A nanobody against a DUF2789 domain-containing protein

The target is a DUF2789 domain-containing protein from Pseudomonadota: MDTATRDLNTLFDQLGLASSDHDIEDFIHQHGGTLADSMHLHQAPFWNESQSKFLVEAVREDAEWAETVDTLSALLRH

The starting nanobody, numbered sequentially rather than by an antibody scheme, is: QVQLVETGGGLVQAGGSLRLSCAASGNIDSIRIMGWFRQAPGKQRELVAAITRRGFTLYADSVKGRFTISRDNTKGSVYLQMNSLKPEDTAVYYCAALARFTSSSRYRYWGRGTQVTVSS

The predicted pose of the binder on its target:
Amino acid sequence: MDTATRDLNTLFDQLGLASSDHDIEDFIHQHGGTLADSMHLHQAPFWNESQSKFLVEAVREDAEWAETVDTLSALLRH
Amino acid sequence: QVQLVETGGGLVQAGGSLRLSCAASGNIDSIRIMGWFRQAPGKQRELVAAITRRGFTLYADSVKGRFTISRDNTKGSVYLQMNSLKPEDTAVYYCAALARFTSSSRYRYWGRGTQVTVSS
Repeated sequence: MDTATRDLNTLFDQLGLASSDHDIEDFIHQHGGTLADSMHLHQAPFWNESQSKFLVEAVREDAEWAETVDTLSALLRH
Repeated sequence: QVQLVETGGGLVQAGGSLRLSCAASGNIDSIRIMGWFRQAPGKQRELVAAITRRGFTLYADSVKGRFTISRDNTKGSVYLQMNSLKPEDTAVYYCAALARFTSSSRYRYWGRGTQVTVSS
């Protein structure tokens, strides 16, 4: 079995969200611009408690997740 | 530091195509996202397309299906293929890069822009 990469599709799947490229684009369009420059991604109001906790722990404990979470954060701040 | 240089703009008739290129130089390993923004006269700058280091692409709804962003990781270059151009696409197009040097240091870099004019 190939080791799953820590990409955006896998991140969304772990968050319990629809995780196709199209679904991710829709999410970014829906929430884009709502993330203030000083706000960390996990603090955004659209996460539930479990999702926010996962994001915090993923960034803390896994460098590949940290890169993917930072990428999502950057896409949401466009 | 990162420097961005755009090429490929110009004048084209509606329905035509252009290909924009952006060359990044400097500390390109720090770049997380590259992309294209555009600004028409009297309008705010808007995202056109972005591509992440791992190849995820994002497009503005107004260009989806007509524009394609791609990149050459070995050269630090990003490209925007613009097909089926409309007068509404007329704008200055800016290459942008979002870079991260440390966990707390994030920077956005901009090119000088290239004019795209689509005549009816």

All structures and binding outcomes here are computed predictions, with no measured affinities behind them.

The first mutant, A50F/R100Y, is a poorer predicted binder than the starting design, which serves as the template. In the template, A50 of CDR2 has no consistent partner, while R100 of CDR3 lies against target D70 and forms a salt bridge with it. The mutant cannot be placed reliably, so its contacts are unknown. Crowding by the added aromatic bulk is one possible cause.

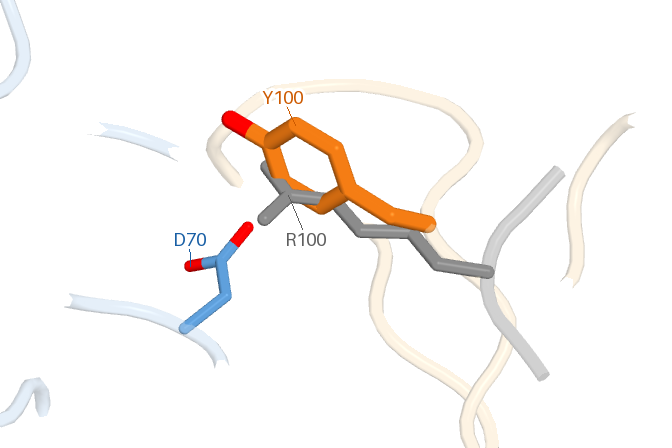
R100Y near target D70, with the old side chain in gray, the new one in orange and the target's residues in blue. Only one of the repeated predictions is pictured each time, with dashes for its possible hydrogen bonds; the description keeps to bonds found in a majority of the models.

F56H/L58D, in CDR2, is predicted to be deleterious. The template's F56 sits among target L8, D21, I24, I28 and L75, and its L58 rests on target E25, I28 and H29. No dependable binding mode emerges for the mutant. Polar replacements probably suit this largely hydrophobic patch less well, and aspartate could be repelled by target E25.

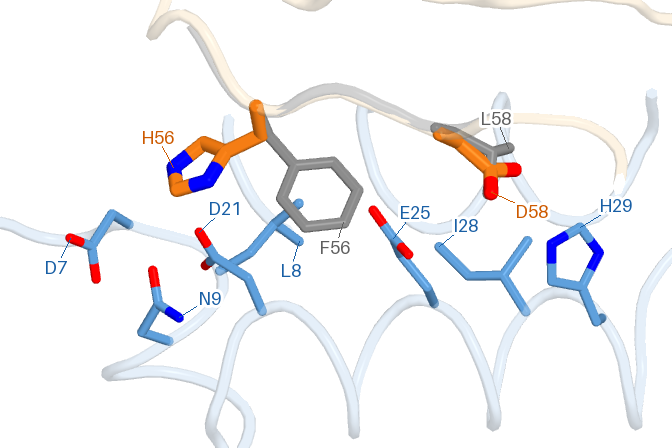
F56H/L58D overlaid on the template's pose, with target D7, L8, N9, D21, E25, I28 and H29.

F56L/L58N comes out behind in the prediction, with an uncertain position on the target. Leucine keeps binder position 56 hydrophobic but may not fill the space between target L8, I24, I28 and L75 as the ring does. Asparagine at 58 would offer target I28 a polar amide. Either change could be responsible.

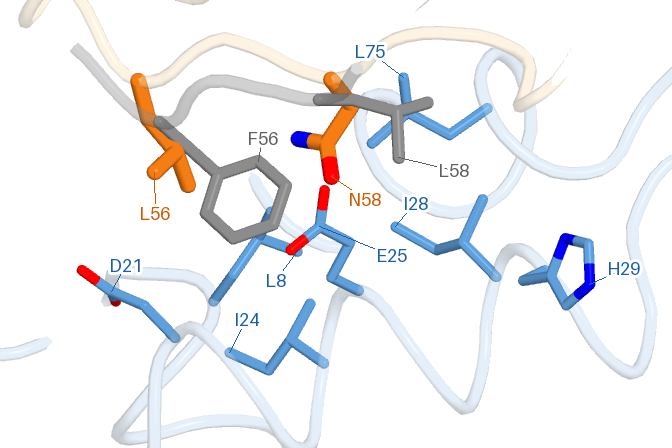
F56L/L58N with target L8, D21, I24, E25, I28, H29 and L75.

I33S/A50D is expected to hurt. The template's I33, in CDR1, presses against T71 and L75 on a target helix. The mutant has no reliable modelled contacts, but serine would give up much of that nonpolar surface, and aspartate at binder position 50 might bring an unpaired charge to the interface.

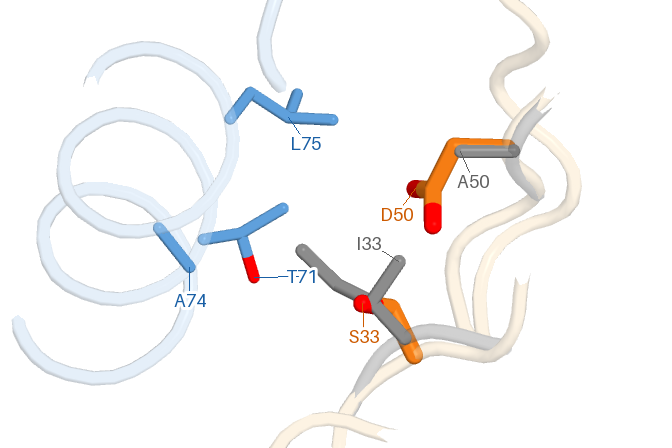
I33S/A50D superimposed on the template's pose, with target T71, A74 and L75.

With I33Y/R106L, the nanobody is predicted to bind worse. The template's R106, in CDR3, forms a salt bridge with target D70 while lying near the like charge of target R77, and leucine would remove both the attraction and the repulsion. Tyrosine may be too large for the place I33 occupies against target T71 and L75. The modelled complex is too uncertain to distinguish these effects.

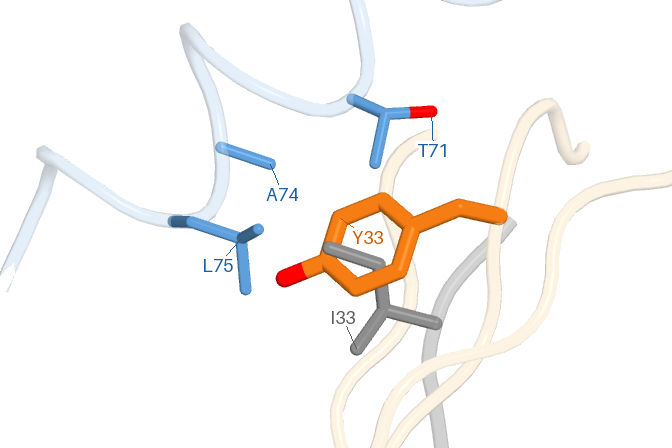
I33Y with target T71, A74 and L75.

F56V/L58Y gives a poorer predicted binder that lacks a convincing docked position. The mutations reverse the order of aromatic and aliphatic side chains in CDR2. Valine probably cannot span the patch around target L8, I24 and L75, and a ring near target E25 and H29 apparently does not make up for it.

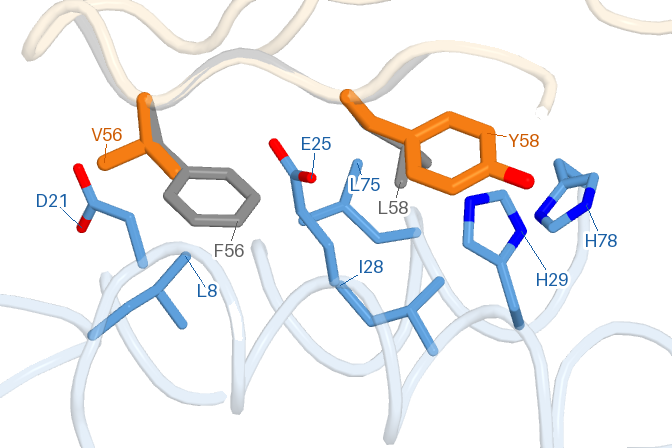
F56V/L58Y laid over the template's pose, with target L8, D21, E25, I28, H29, L75 and H78.

I33V/L98G comes out behind the template in the prediction. Both mutations trim side chains that meet the same target helix, binder I33 at T71 and L75 and binder L98 at A74. Valine removes just one carbon, whereas glycine removes the whole side chain and may loosen CDR3. The new contacts cannot be assigned with confidence.

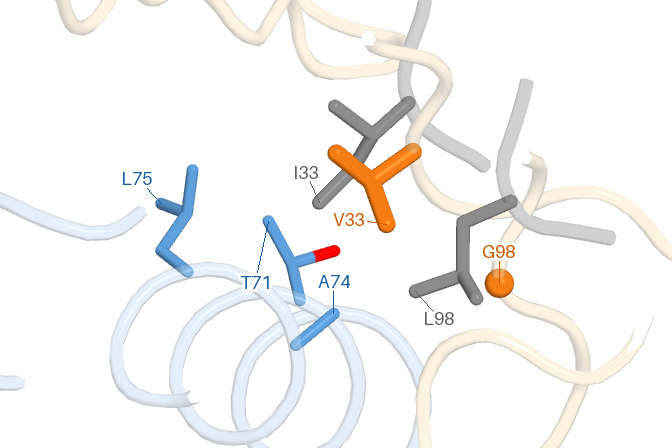
I33V/L98G with target T71, A74 and L75.

I33P/T57S is predicted to be deleterious, and its placement is unresolved. The template's T57, in CDR2, only grazes target E25, so little direct contact is at stake there. Proline at 33 removes a backbone NH and restricts the chain, which could disturb how CDR1 meets target T71 and L75.

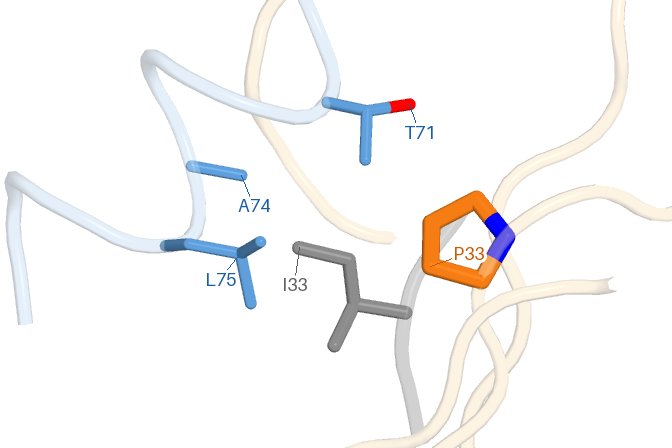
I33P with target T71, A74 and L75.

I33T/R100K is expected to hurt binding. Threonine keeps the branching of binder I33 but would bring a hydroxyl toward target T71 and L75. Lysine keeps the charge that binder R100 presents to target D70, with different reach and geometry. Without a trustworthy model of the complex, the contacts do not explain why these modest changes fare poorly.

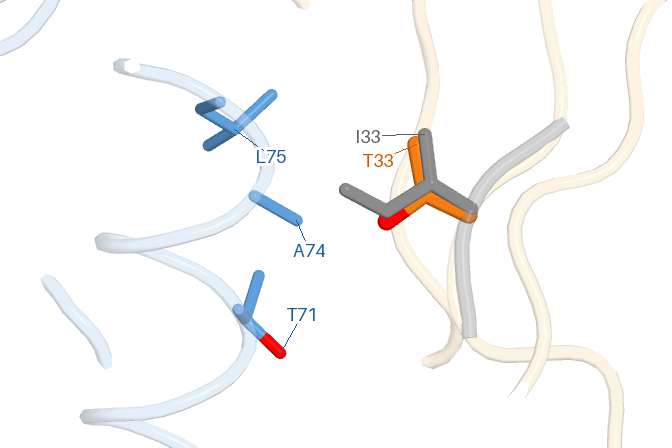
I33T overlaid on the template's pose, with target T71, A74 and L75.

I33V/R100Y is predicted to be neutral, and the starting design remains the template. Binder V33 touches target A74 and L75 instead of T71 and L75. Binder Y100 gives up the salt bridge but lies across target D70, S73 and A74, and binder R106 gains packing against target R77. New packing may offset the lost charge pair. Each mutation appeared earlier in a poorer mutant, so suspicion there falls on their partners, A50F and L98G, though neither is tested alone.

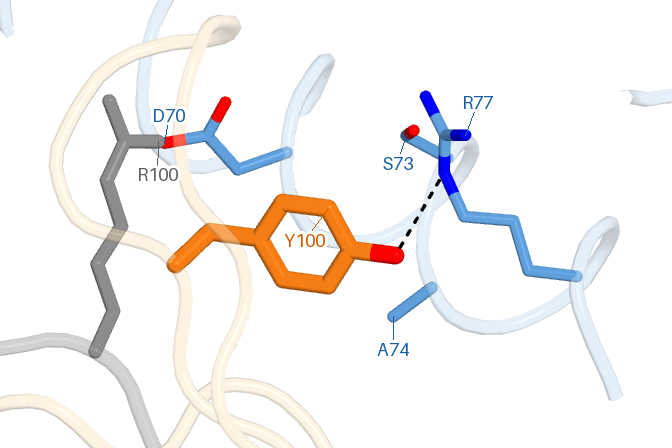
R100Y with target D70, S73, A74 and R77.

R53Y/L58N is predicted to bind worse and yields no reliable arrangement of the two chains. Tyrosine cannot reproduce the salt bridge from R53 of CDR2 to target E67, and asparagine is probably a poor substitute for leucine against target E25, I28 and H29. Every replacement of binder L58 so far has fallen behind, although always alongside another mutation.

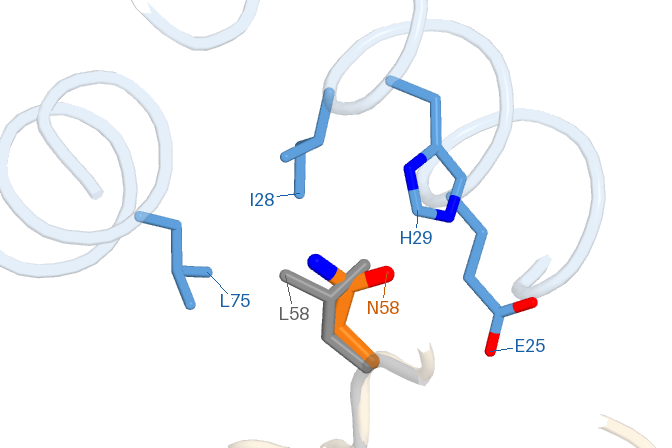
L58N superimposed on the template's pose, with target E25, I28, H29 and L75.

R32N/R100G comes out ahead in the prediction and becomes the template. The two arginines, in CDR1 and CDR3, each formed a salt bridge with target D70. Now binder N32 only brushes target E67 and D70, and binder G100 hardly reaches D70, while binder R106 gains contact with target D37. Lost salt bridges do not by themselves explain a gain. Perhaps the arginines crowded one another around a single carboxylate, or glycine lets CDR3 settle differently.

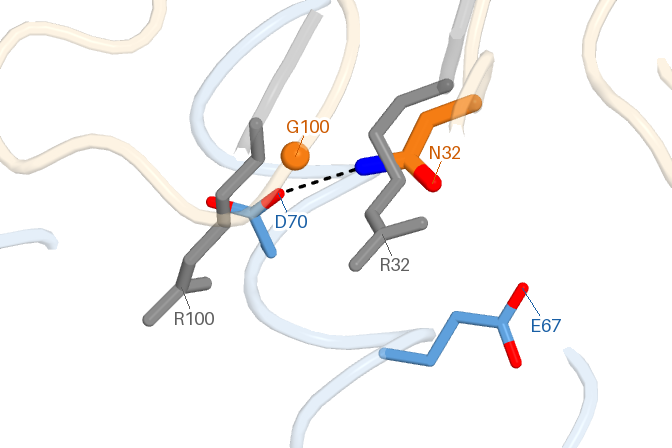
R32N/R100G with target E67 and D70.

Y59G/S104N leaves predicted binding about level with the new template and is not carried forward. Binder position 59 makes its hydrogen bond to target H29 through the backbone, so glycine preserves it. In CDR3, S104 barely reaches target R77, whereas N104 makes a backbone hydrogen bond to it. The two effects may be small, or they may cancel.

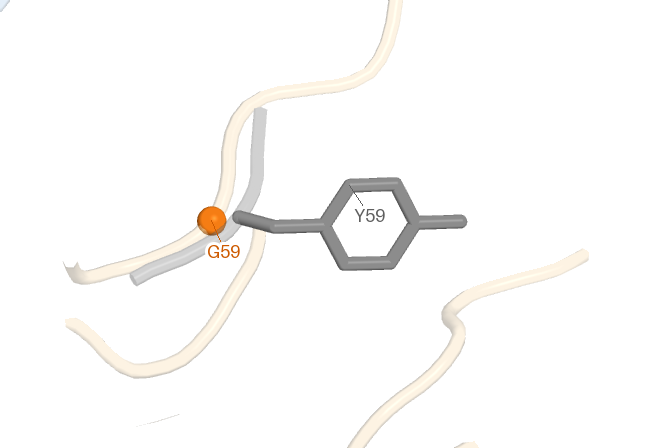
Y59G, with no target residue near enough to be drawn.

S104R/S105A is a better predicted binder, and both mutations join the template. Binder R104 exchanges serine's marginal contact with target R77 for packing against target loop residues S38 and H40. Binder S105 had a hydrogen bond to target D70 and rested on S73 and R77. Its replacement, A105, rests on D70 and uses its backbone to hydrogen-bond with target S73, R77 and the backbone of A74. The longer reach and closer main-chain fit seem to outweigh binder R106 again lying near the positive charge of target R77, though the credit cannot be divided between the mutations.

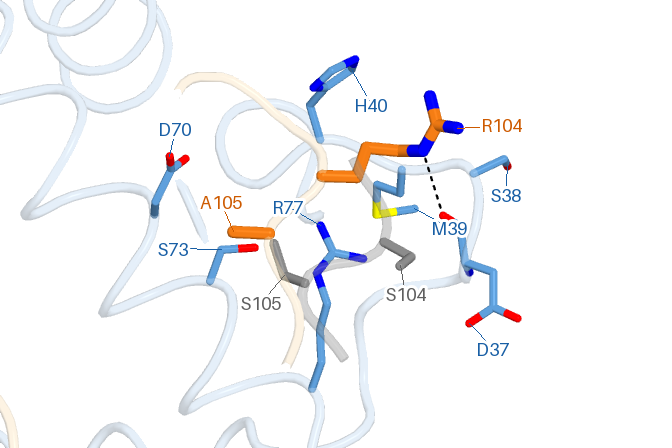
S104R/S105A with target D37, S38, M39, H40, D70, S73 and R77.

F101D/T102G is predicted to be beneficial and is kept in the template. Binder position 101 loses the ring's contact with target E67 and gains a backbone hydrogen bond to target D70, while G102 retains the one that threonine made to the same residue. Next door, the unchanged binder S103 gains hydrogen bonds to target H40, to S73 and, backbone to backbone, to L41. Aspartate is not an obvious match for an acidic stretch of helix, so the pair probably acts through the shape of CDR3.

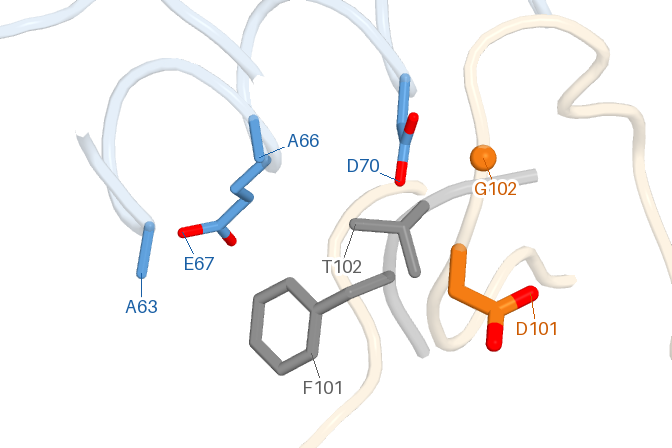
F101D/T102G with target A63, A66, E67 and D70.

T52S/D101A is predicted to bind far worse and is dropped. In CDR2, T52 sits against target T71, which serine, lacking the methyl group, scarcely touches. Binder A101 loses the backbone hydrogen bond to target D70 and keeps only a glancing contact. Binder R54 also shifts, leaving target D7 for a hydrogen bond to the backbone of target R6 and a salt bridge with target E67. These new bonds apparently do not compensate for looser packing and an altered CDR3, but which mutation costs more is unknown.

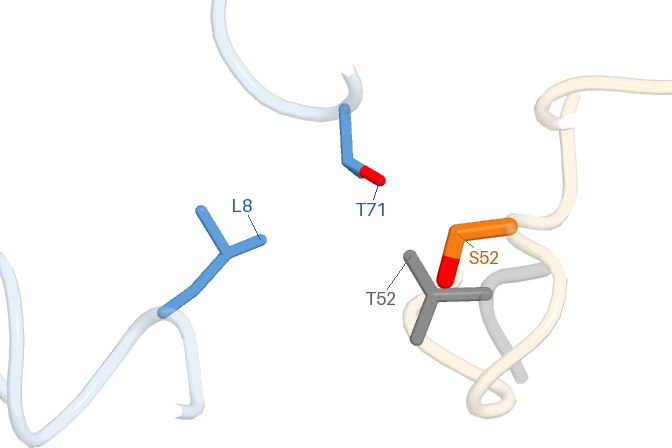
T52S with target L8 and T71.

The best design overall carries R32N/R100G/F101D/T102G/S104R/S105A. It is a far better predicted binder than the starting nanobody, although its interface is modelled with only moderate confidence.

Its sequence is: QVQLVETGGGLVQAGGSLRLSCAASGNIDSINIMGWFRQAPGKQRELVAAITRRGFTLYADSVKGRFTISRDNTKGSVYLQMNSLKPEDTAVYYCAALAGDGSRARYRYWGRGTQVTVSS

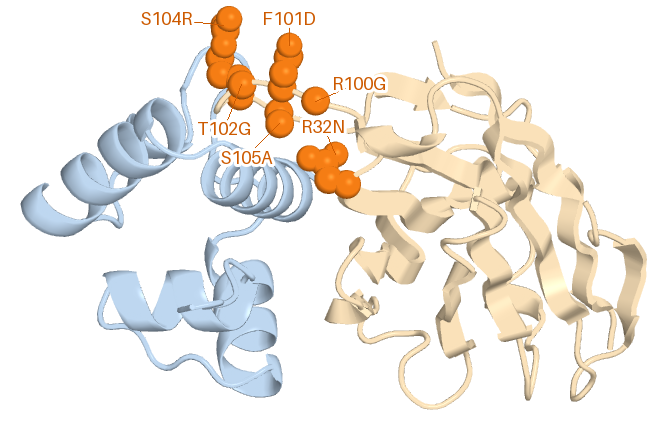
The whole final complex, with the target in pale blue, the binder in pale orange and the side chains that differ from the start as orange spheres.

Against this target, the predictions favor a binder that keeps its hydrophobic center: an aromatic F56 among target L8, I24, I28 and L75, an aliphatic L58 beside target I28 and H29, and branched I33 and T52 against target T71, with L98 on the same helix. Valine at binder position 33 is tolerated in one pairing. Around this center, the final model has salt bridges from binder R53, R54, K64 and R106 to target E67, E64, E25 and D37, respectively, and the framework's F37 and L47 lie against target H78.

Near target D70, the predictions prefer the smaller binder N32 and G100 to a cluster of arginines. They favor a CDR3 with short side chains at D101, G102, S103 and A105, whose backbone hydrogen-bonds to the target helix from D70 to R77, and a long R104 that reaches the target loop from S38 to H40. They disfavor shrinking binder F56 or making it polar, replacing L58 with a polar or aromatic residue, putting a polar residue, a bulky one or proline at 33, adding bulk or charge at 50, removing the side chain at 98 or the charge at 53 or 106, and especially combining T52S with D101A. Because every mutation comes as part of a pair, these preferences for single positions remain inferences.